# A nanobody interface with a Saccharopolyspora DUF1876 protein

## The starting interface

The target was a DUF1876 domain-containing protein from Saccharopolyspora, possibly one domain of it. All structures and effects on binding were computed, and none was confirmed experimentally.

Target sequence: MAATKHWTVDVYFDEDIDHTHADARLRAPVAGELHGKGAARRNPQDRSVPEIGDELAAARALFDLARRLLRTAEDEVERMTGHPARLHT

Starting nanobody: QVKLQESGGGLVQPGGSLRLSCASSVPITGLLVMGWYRQAPGKQRELVAGINAFGITNYADSVKGRFTISRDDAKNTVFLQMNSLTTEDTAVYYCNALAQLSYGTEDYWGQGTQVTVSS

Backbone model:
């Protein structure tokens, strides 16, 4: 029977009046937590319009996390083969 | 911080065997890759064998069939069984671990253990 794996990504927000900050945290069964960070400016002139800063900050954090995860995979290949690797999405 | 303690090096005759051990200060189930590198005088350090968290292994062509890397997760230790040794295997052997940190990976290296194959 094939084994399944479970990973969790949580996104945490820290907001101030000018910016939304997001921290995307990947937890996998292997110890060590990988983080990605994103931020977005809030638009104080449009305070009556729904804020999109959360969505943008989170998207940027998730892109950063994905890029770092790819870098981790490249590092693993290099250590397994002894040769630098560049992996493509 | 990961600390690696190597043991098992020494002097051996050609055709002989040695087993290297690398004990980790942290559970090896939490490390991405562990492996062995070697460096002979005047040469670049080279990968000998690697093993990942899933037990997948890889070997340098020069050691395939003679060397076996293995892991014991309960003892937090990685081993290198070296059989049919030749003088070309003489080198300092280094244990390496690749760990995941918050924003990237980091290598940890042992002090090295000398293996000398000589008549």
């Amino acid at each position: 029977m094939a084994a399944t794996k479970h990973w969790t990504v949580d996104v945490y927000f820290d907001e101030d009046i000018d910016h939304t900050h997001a921290d995307a945290r990947l937890r996998a069964p292997v110890a060590g937590e990988l983080h990605g960070k994103g931020a977005a400016r809030r638009n104080p002139q449009d305070r009556s319009v729904p804020e999109i800063g959360d969505e943008l900050a989170a998207a940027r954090a998730l892109f950063d996390l994905a890029r770092r995860l790819l870098r981790t995979a490249e590092d693993e290949v290099e250590r397994m083969t002894g040769h630098p690797a560049r992996l493509h999405t | 911080q990961v600390k690696l303690q190597e043991s098992g090096g020494g002097l051996v005759q050609p055709g002989g065997s040695l087993r290297l051990s690398c004990a980790s200060s942290v559970p090896i189930t939490g490390l991405l890759v562990m492996g062995w590198y070697r460096q002979a005088p005047g040469k670049q350090r080279e990968l000998v064998a690697g093993i990942n968290a899933f037990g997948i292994t890889n070997y340098a062509d020069s050691v395939k069939g003679r060397f076996t890397i293995s892991r014991d997760d309960a003892k937090n230790t990685v081993f290198l069984q070296m059989n049919s040794l030749t003088t070309e295997d003489t080198a300092v052997y280094y244990c390496n671990a690749l760990a995941q940190l918050s924003y990237g990976t980091e290598d940890y290296w042992g002090q090295g253990t000398q293996v000398t194959v000589s008549s």

Numbering is sequential along each chain, with no antibody scheme applied. Residues belong to the nanobody unless marked as the target's.

CDR3 spanned the target's strand at L34–K37 and its helix at R68–R79. CDR1 rested on the same helix, while CDR2 and framework L47 met the helix end, around target M80–G82. Each trial was compared with the baseline, the best design up to that point.

## CDR contacts along the strand and helix

In trial 1, the F54M+L98S+S102V variant was predicted to be a far worse binder than the baseline. F54 had rested on target K5, L98 on target D75, E76 and R79, and S102 had paired backbones with target H35. No reliable pose emerged. Replacing leucine with small, polar serine may have weakened the helix packing.

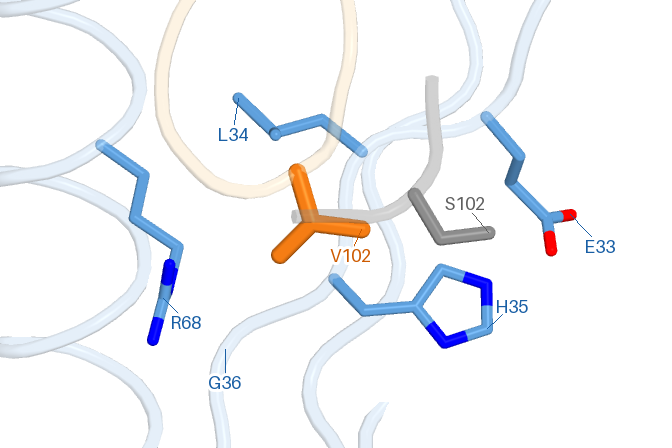
S102V overlaid on the baseline pose near target L34, H35 and R68, with the old side chain gray, the new one orange and target residues blue. In every panel, a dashed line is a polar contact in that particular model; some don't hold up in repeat predictions, and the text doesn't count them.

In trial 2, the computed outcome of V33A+I51W+Q100L was a large loss of binding, with no dependable pose. Alanine shortened V33, which had packed against target E76, R79 and M80, and tryptophan enlarged the peripheral I51. Leucine could not reproduce the hydrogen bond from Q100 to target T72.

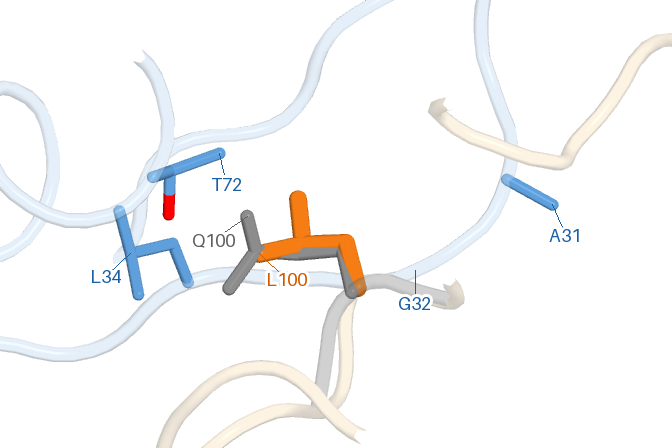
Q100L overlaid on the baseline pose beside target A31, G32, L34 and T72.

Introducing L31G+D107P in trial 3 sharply lowered predicted binding. L31 had only grazed target V30, but D107 had formed a salt bridge with target R79. Proline removed that charge and restricted the backbone, either of which might explain the uncertain docking.

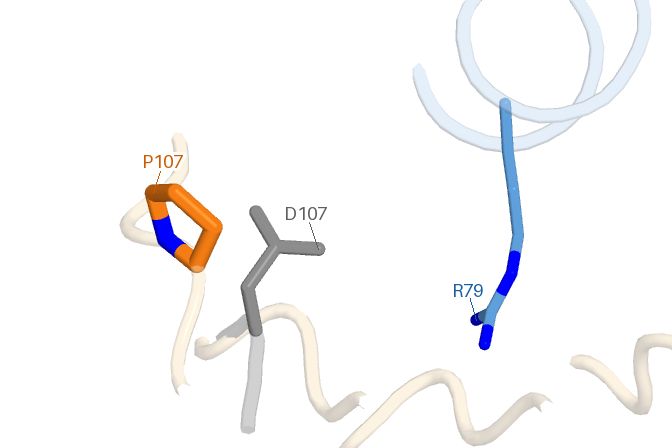
D107P beside target R79.

The I51M+N52S+Q100Y variant of trial 4 was modelled as a much poorer binder, without a settled pose. I51 and N52 had scarcely reached target M80. Q100 had lain against target L34 and T72, where a rigid aromatic ring may have fitted less well than flexible glutamine.

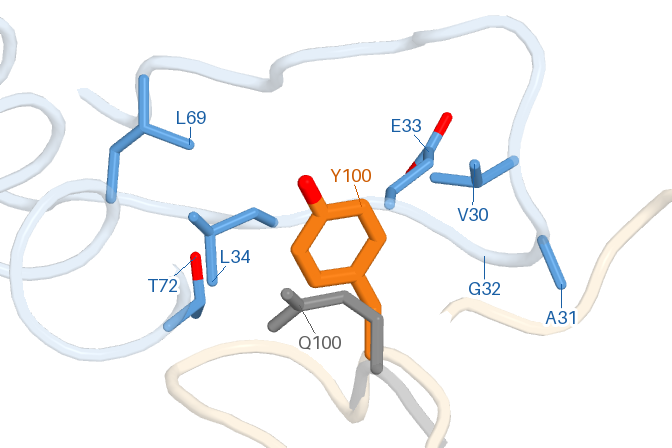
Q100Y near target V30–L34, L69 and T72.

For L32Y+I51V+N58D in trial 5, the prediction was a steep loss of binding, and the placement became unreliable. Tyrosine added bulk where L32 had met target E76, while valine trimmed a marginal contact. N58 had hydrogen-bonded to the backbone of target M80; aspartate's negative charge may have suited this helix end poorly.

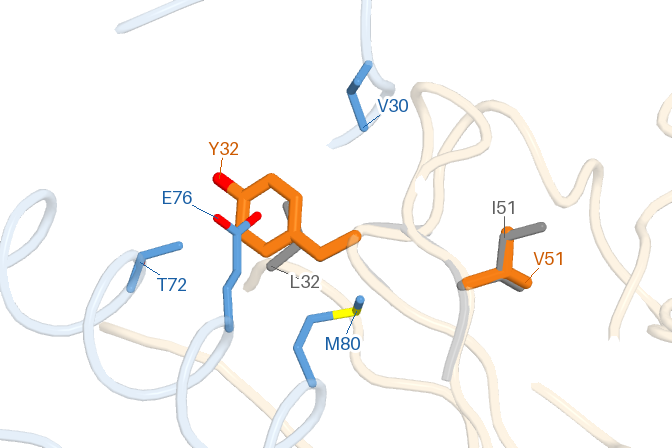
L32Y and I51V overlaid on the baseline pose near target V30, T72, E76 and M80.

Introducing F54L+Y103P in trial 6 greatly reduced expected binding and left no convincing pose. F54 had touched target K5. Y103 had packed on target H35, K37 and R68, with a backbone hydrogen bond to the last. Proline lacks both the aromatic surface and a backbone NH, making it a plausible cause.

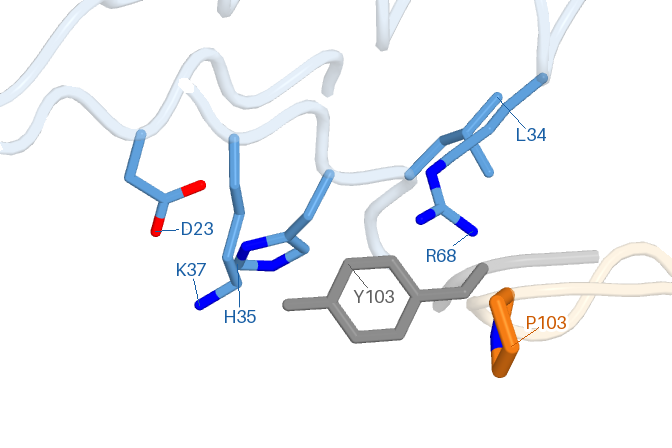
Y103P near target D23, L34, H35, K37 and R68.

## CDR1, CDR2 and the target's V30 loop

In trial 7, the L32R+N52D+A53V variant was predicted to be a better binder than the baseline. Where leucine had only packed on target E76, R32 added a salt bridge, packing on target A31 and T72, and a hydrogen bond to the A31 backbone. V53 turned a faint contact with target V30 into hydrophobic packing, while D52 remained peripheral.

Framework Y37 also reached target R79. In exchange, F54 left target K5, T105 stopped packing on target D75, and Q100 lost its hydrogen bond to target T72. All three substitutions were carried forward, their individual contributions unresolved.

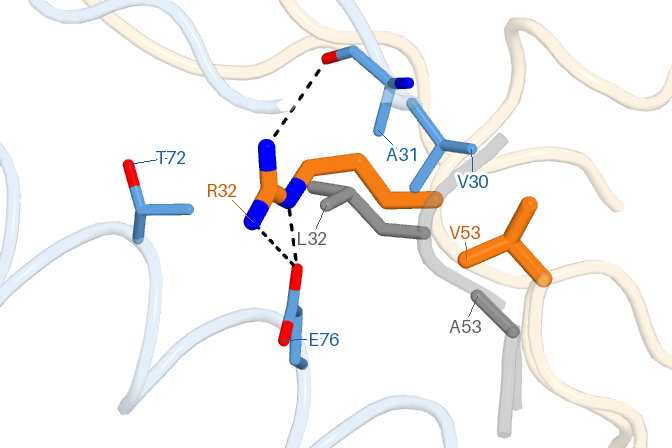
L32R and A53V with target V30, A31, T72 and E76.

The modelled outcome of R32S+F54G+Y103E in trial 8 was a loss of binding. S32 kept only packing on target E76, and G54 gave up phenylalanine's contact with target V30. E103 retained the backbone bond to target R68 but none of tyrosine's packing. T105 regained target D75 as Y37 lost target R79. Overall, the smaller side chains appeared to cover too little surface.

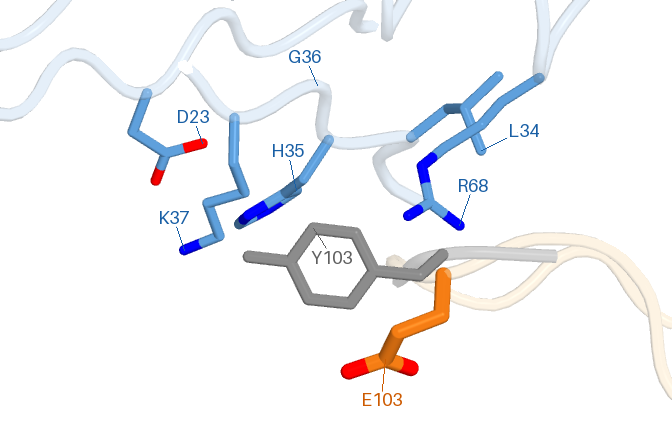
Y103E near target D23, L34–K37 and R68.

Introducing V33D+N96W+S102K in trial 9 severely lowered computed binding, with no trustworthy pose. Aspartate put a negative charge where valine had packed beside the target's acidic E76, possibly causing repulsion. Tryptophan enlarged a residue that had just brushed target R79, and lysine added length and charge beside target H35.

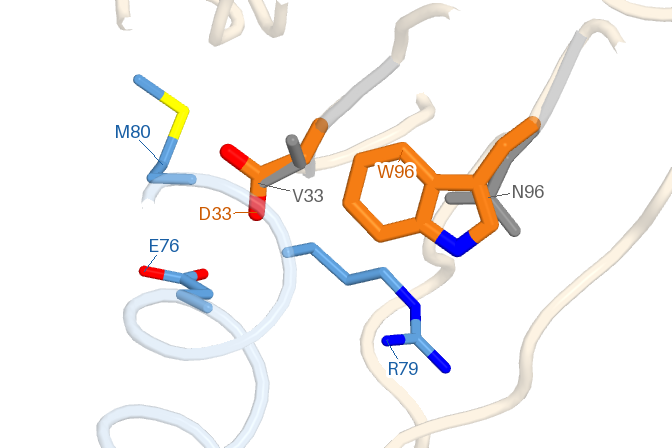
V33D and N96W overlaid on the baseline pose near target E76, R79 and M80.

The R32L+V53A+Q100F variant of trial 10 was expected to bind far more weakly and could not be placed reliably. It restored two starting residues, removing the salt bridge to target E76 and shortening the side chain on target V30. It also introduced an aromatic ring where Q100 had met target L34, echoing trial 4.

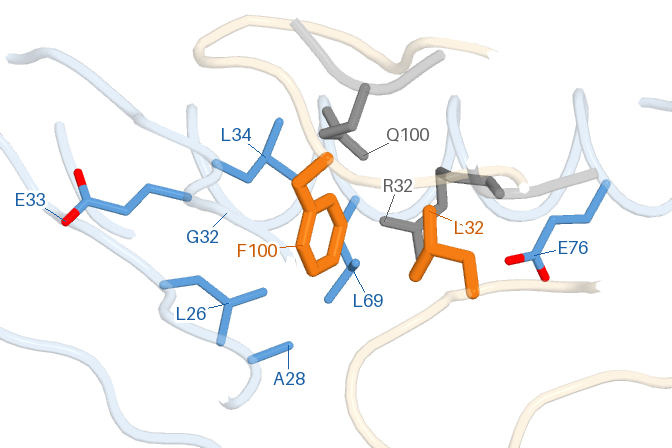
Q100F and R32L near target L26, A28, G32–L34, L69 and E76.

In trial 11, V53Y+G104N brought a large predicted loss of binding and no clear pose. Tyrosine may have been too bulky for valine's place against target V30. Alternatively, G104, which had skimmed target L34, may have supplied flexibility that CDR3 needed.

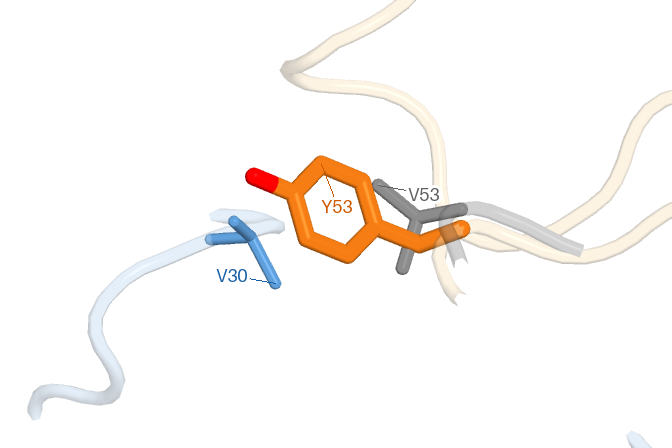
V53Y overlaid on the baseline pose beside target V30.

## The strand edge and flanking loops

Introducing V53L+S102P in trial 12 left predicted binding about the same, and the baseline was retained. L53 still packed on target V30, and Q100 gained contact with target G32. P102 preserved both packing and backbone pairing with target H35. Because proline has no NH to donate, that bond presumably used its carbonyl.

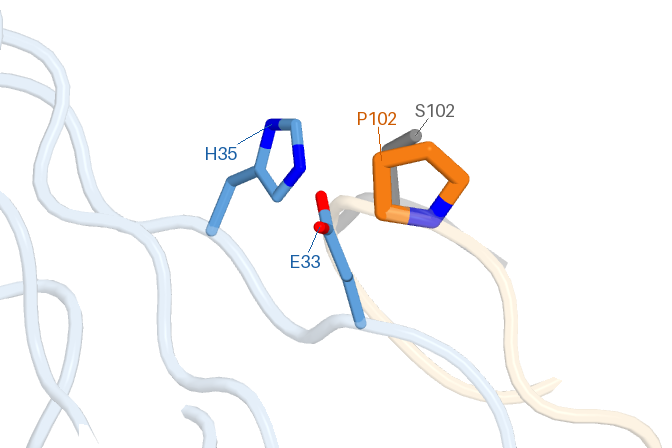
S102P beside target E33 and H35.

In trial 13, the G30P+D52G+S102V variant was modelled as a far worse binder, with uncertain docking. G30 and D52 had made only glancing contact with target A31 and M80, respectively, but exchanging glycines can alter loop shape. Valine again replaced serine at the pairing with target H35, although its own effect was not isolated.

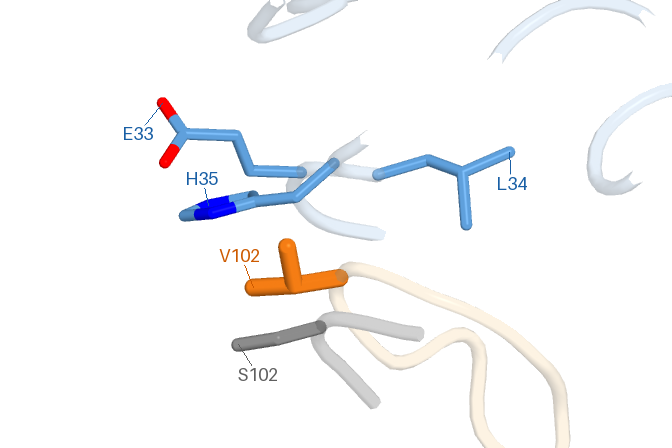
S102V overlaid on the baseline pose beside target E33, L34 and H35.

The computed outcome of R32L+L101R in trial 14 was a gain in binding, and both substitutions were carried forward. L32 surrendered arginine's salt bridge and wider reach, keeping only packing on target E76. R101, like leucine before it, hardly contacted target E33 and L34.

Q100 recovered its hydrogen bond to target T72 and packed on target G32 and T72, while Y37 and F54 lost target R79 and V30, respectively. The improved seating of Q100 may have contributed, but the contacts did not fully explain the gain. The result suggested that R32L alone had not caused the loss in trial 10.

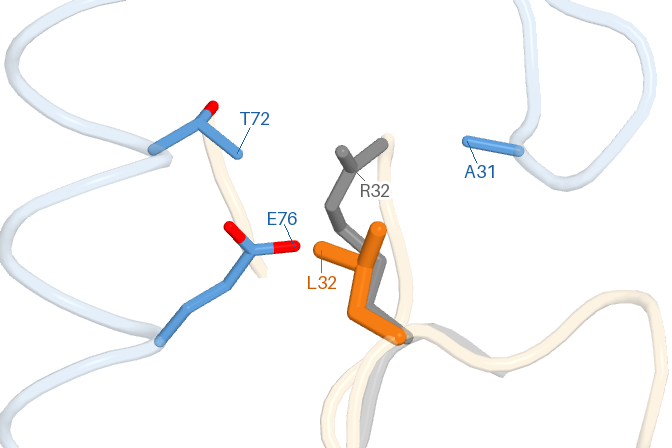
R32L beside target A31, T72 and E76.

Introducing V53S+Q100R+Y103P in trial 15 markedly lowered expected binding, a large setback. S53 let go of target V30. R100 still hydrogen-bonded to target T72 but traded its earlier packing for contact with target A31, including a backbone bond. P103 lost tyrosine's packing and its bond to target R68. S102 also separated from target H35, and T105 lost packing on target D75, suggesting that CDR3 had lifted away.

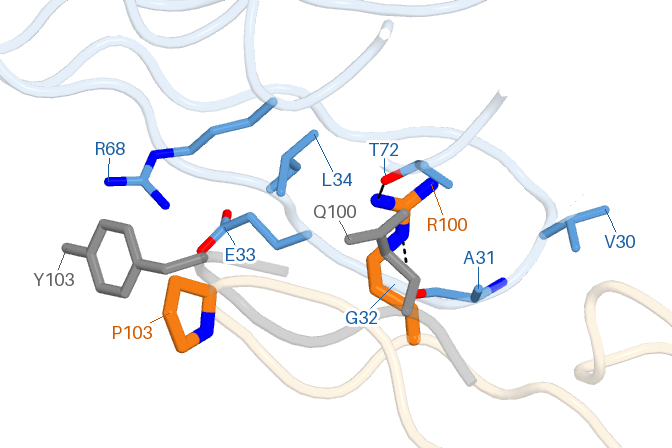
Q100R and Y103P near target V30–L34, R68 and T72.

## The helix and adjoining surface

The T29V+L32H+V53L variant of trial 16 was predicted to be a much weaker binder and had no reliable pose. T29 had been marginal to target V30, whereas L32 had packed on target E76 and V53 on target V30. Since L53 had been tolerated in trial 12, the polar ring at 32 or the lost hydroxyl at 29 seemed likelier causes.

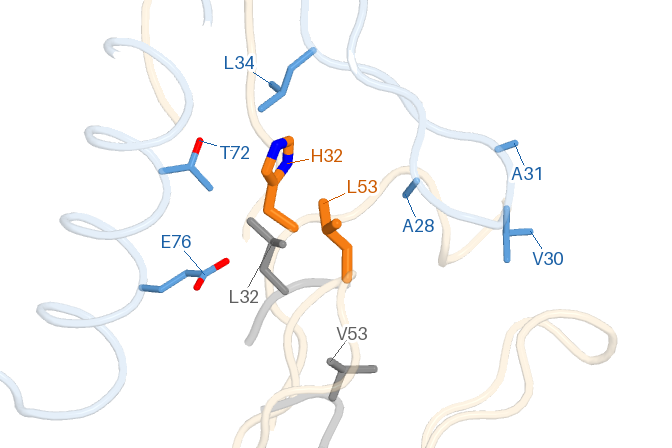
L32H and V53L overlaid against target A28, V30, A31, L34, T72 and E76.

In trial 17, I56H+N58G+S102T produced a modelled gain in binding and became the baseline. H56, like isoleucine, only grazed target M80. G58 gave up asparagine's packing and hydrogen bond there, but framework L47 now packed on target R79 and M80, perhaps using the vacated space. T102 maintained packing and backbone pairing with target H35. Q100 lost its packing on target T72 while keeping the hydrogen bond.

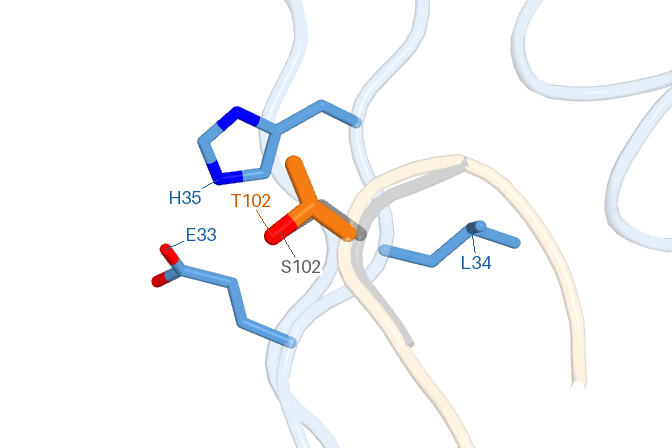
S102T beside target E33, L34 and H35.

## The resulting interface

The best design overall came from trial 17 and differed from the start by N52D+A53V+I56H+N58G+L101R+S102T. Its predicted binding was far better than the starting design's, although the modelled interface was only moderately confident.

Final nanobody: QVKLQESGGGLVQPGGSLRLSCASSVPITGLLVMGWYRQAPGKQRELVAGIDVFGHTGYADSVKGRFTISRDDAKNTVFLQMNSLTTEDTAVYYCNALAQRTYGTEDYWGQGTQVTVSS

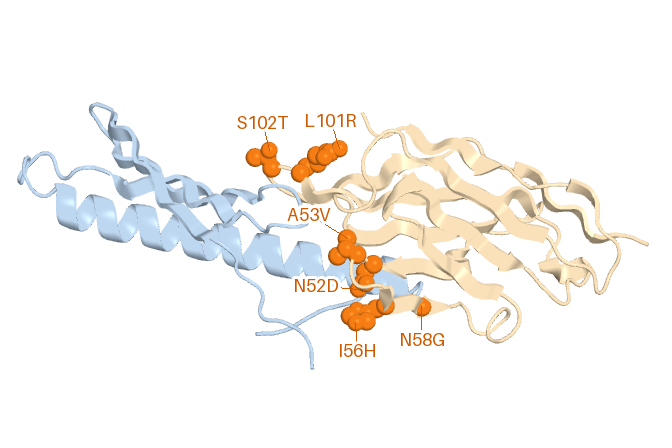
The whole final complex, with the target pale blue, the nanobody pale orange and side chains that differ from the start as orange spheres.

Because substitutions were always combined, preferences at single positions remained inferences. The predictions favored a CDR3 that bridged the target's strand and helix. This involved compact threonine, serine or proline at 102 to pair with target H35, and aromatic Y103 against target H35, K37 and R68. Along the helix, Q100 and T105 hydrogen-bonded to target T72 and D75, and acidic D107 paired with target R79.

Aliphatic side chains supplied much of the remaining packing: L32, V33 and L98 around target E76 and R79, L47 at the helix end, and valine or leucine at 53 against target V30. Neither a salt bridge from position 32 nor a hydrogen bond from 58 was required.

The predictions disfavored combinations that replaced Q100 or Y103, shrank L98, shrank or charged V33, or put proline at 107. Rings at 32, valine or lysine at 102, and tyrosine or serine at 53 likewise appeared only in variants expected to bind less well.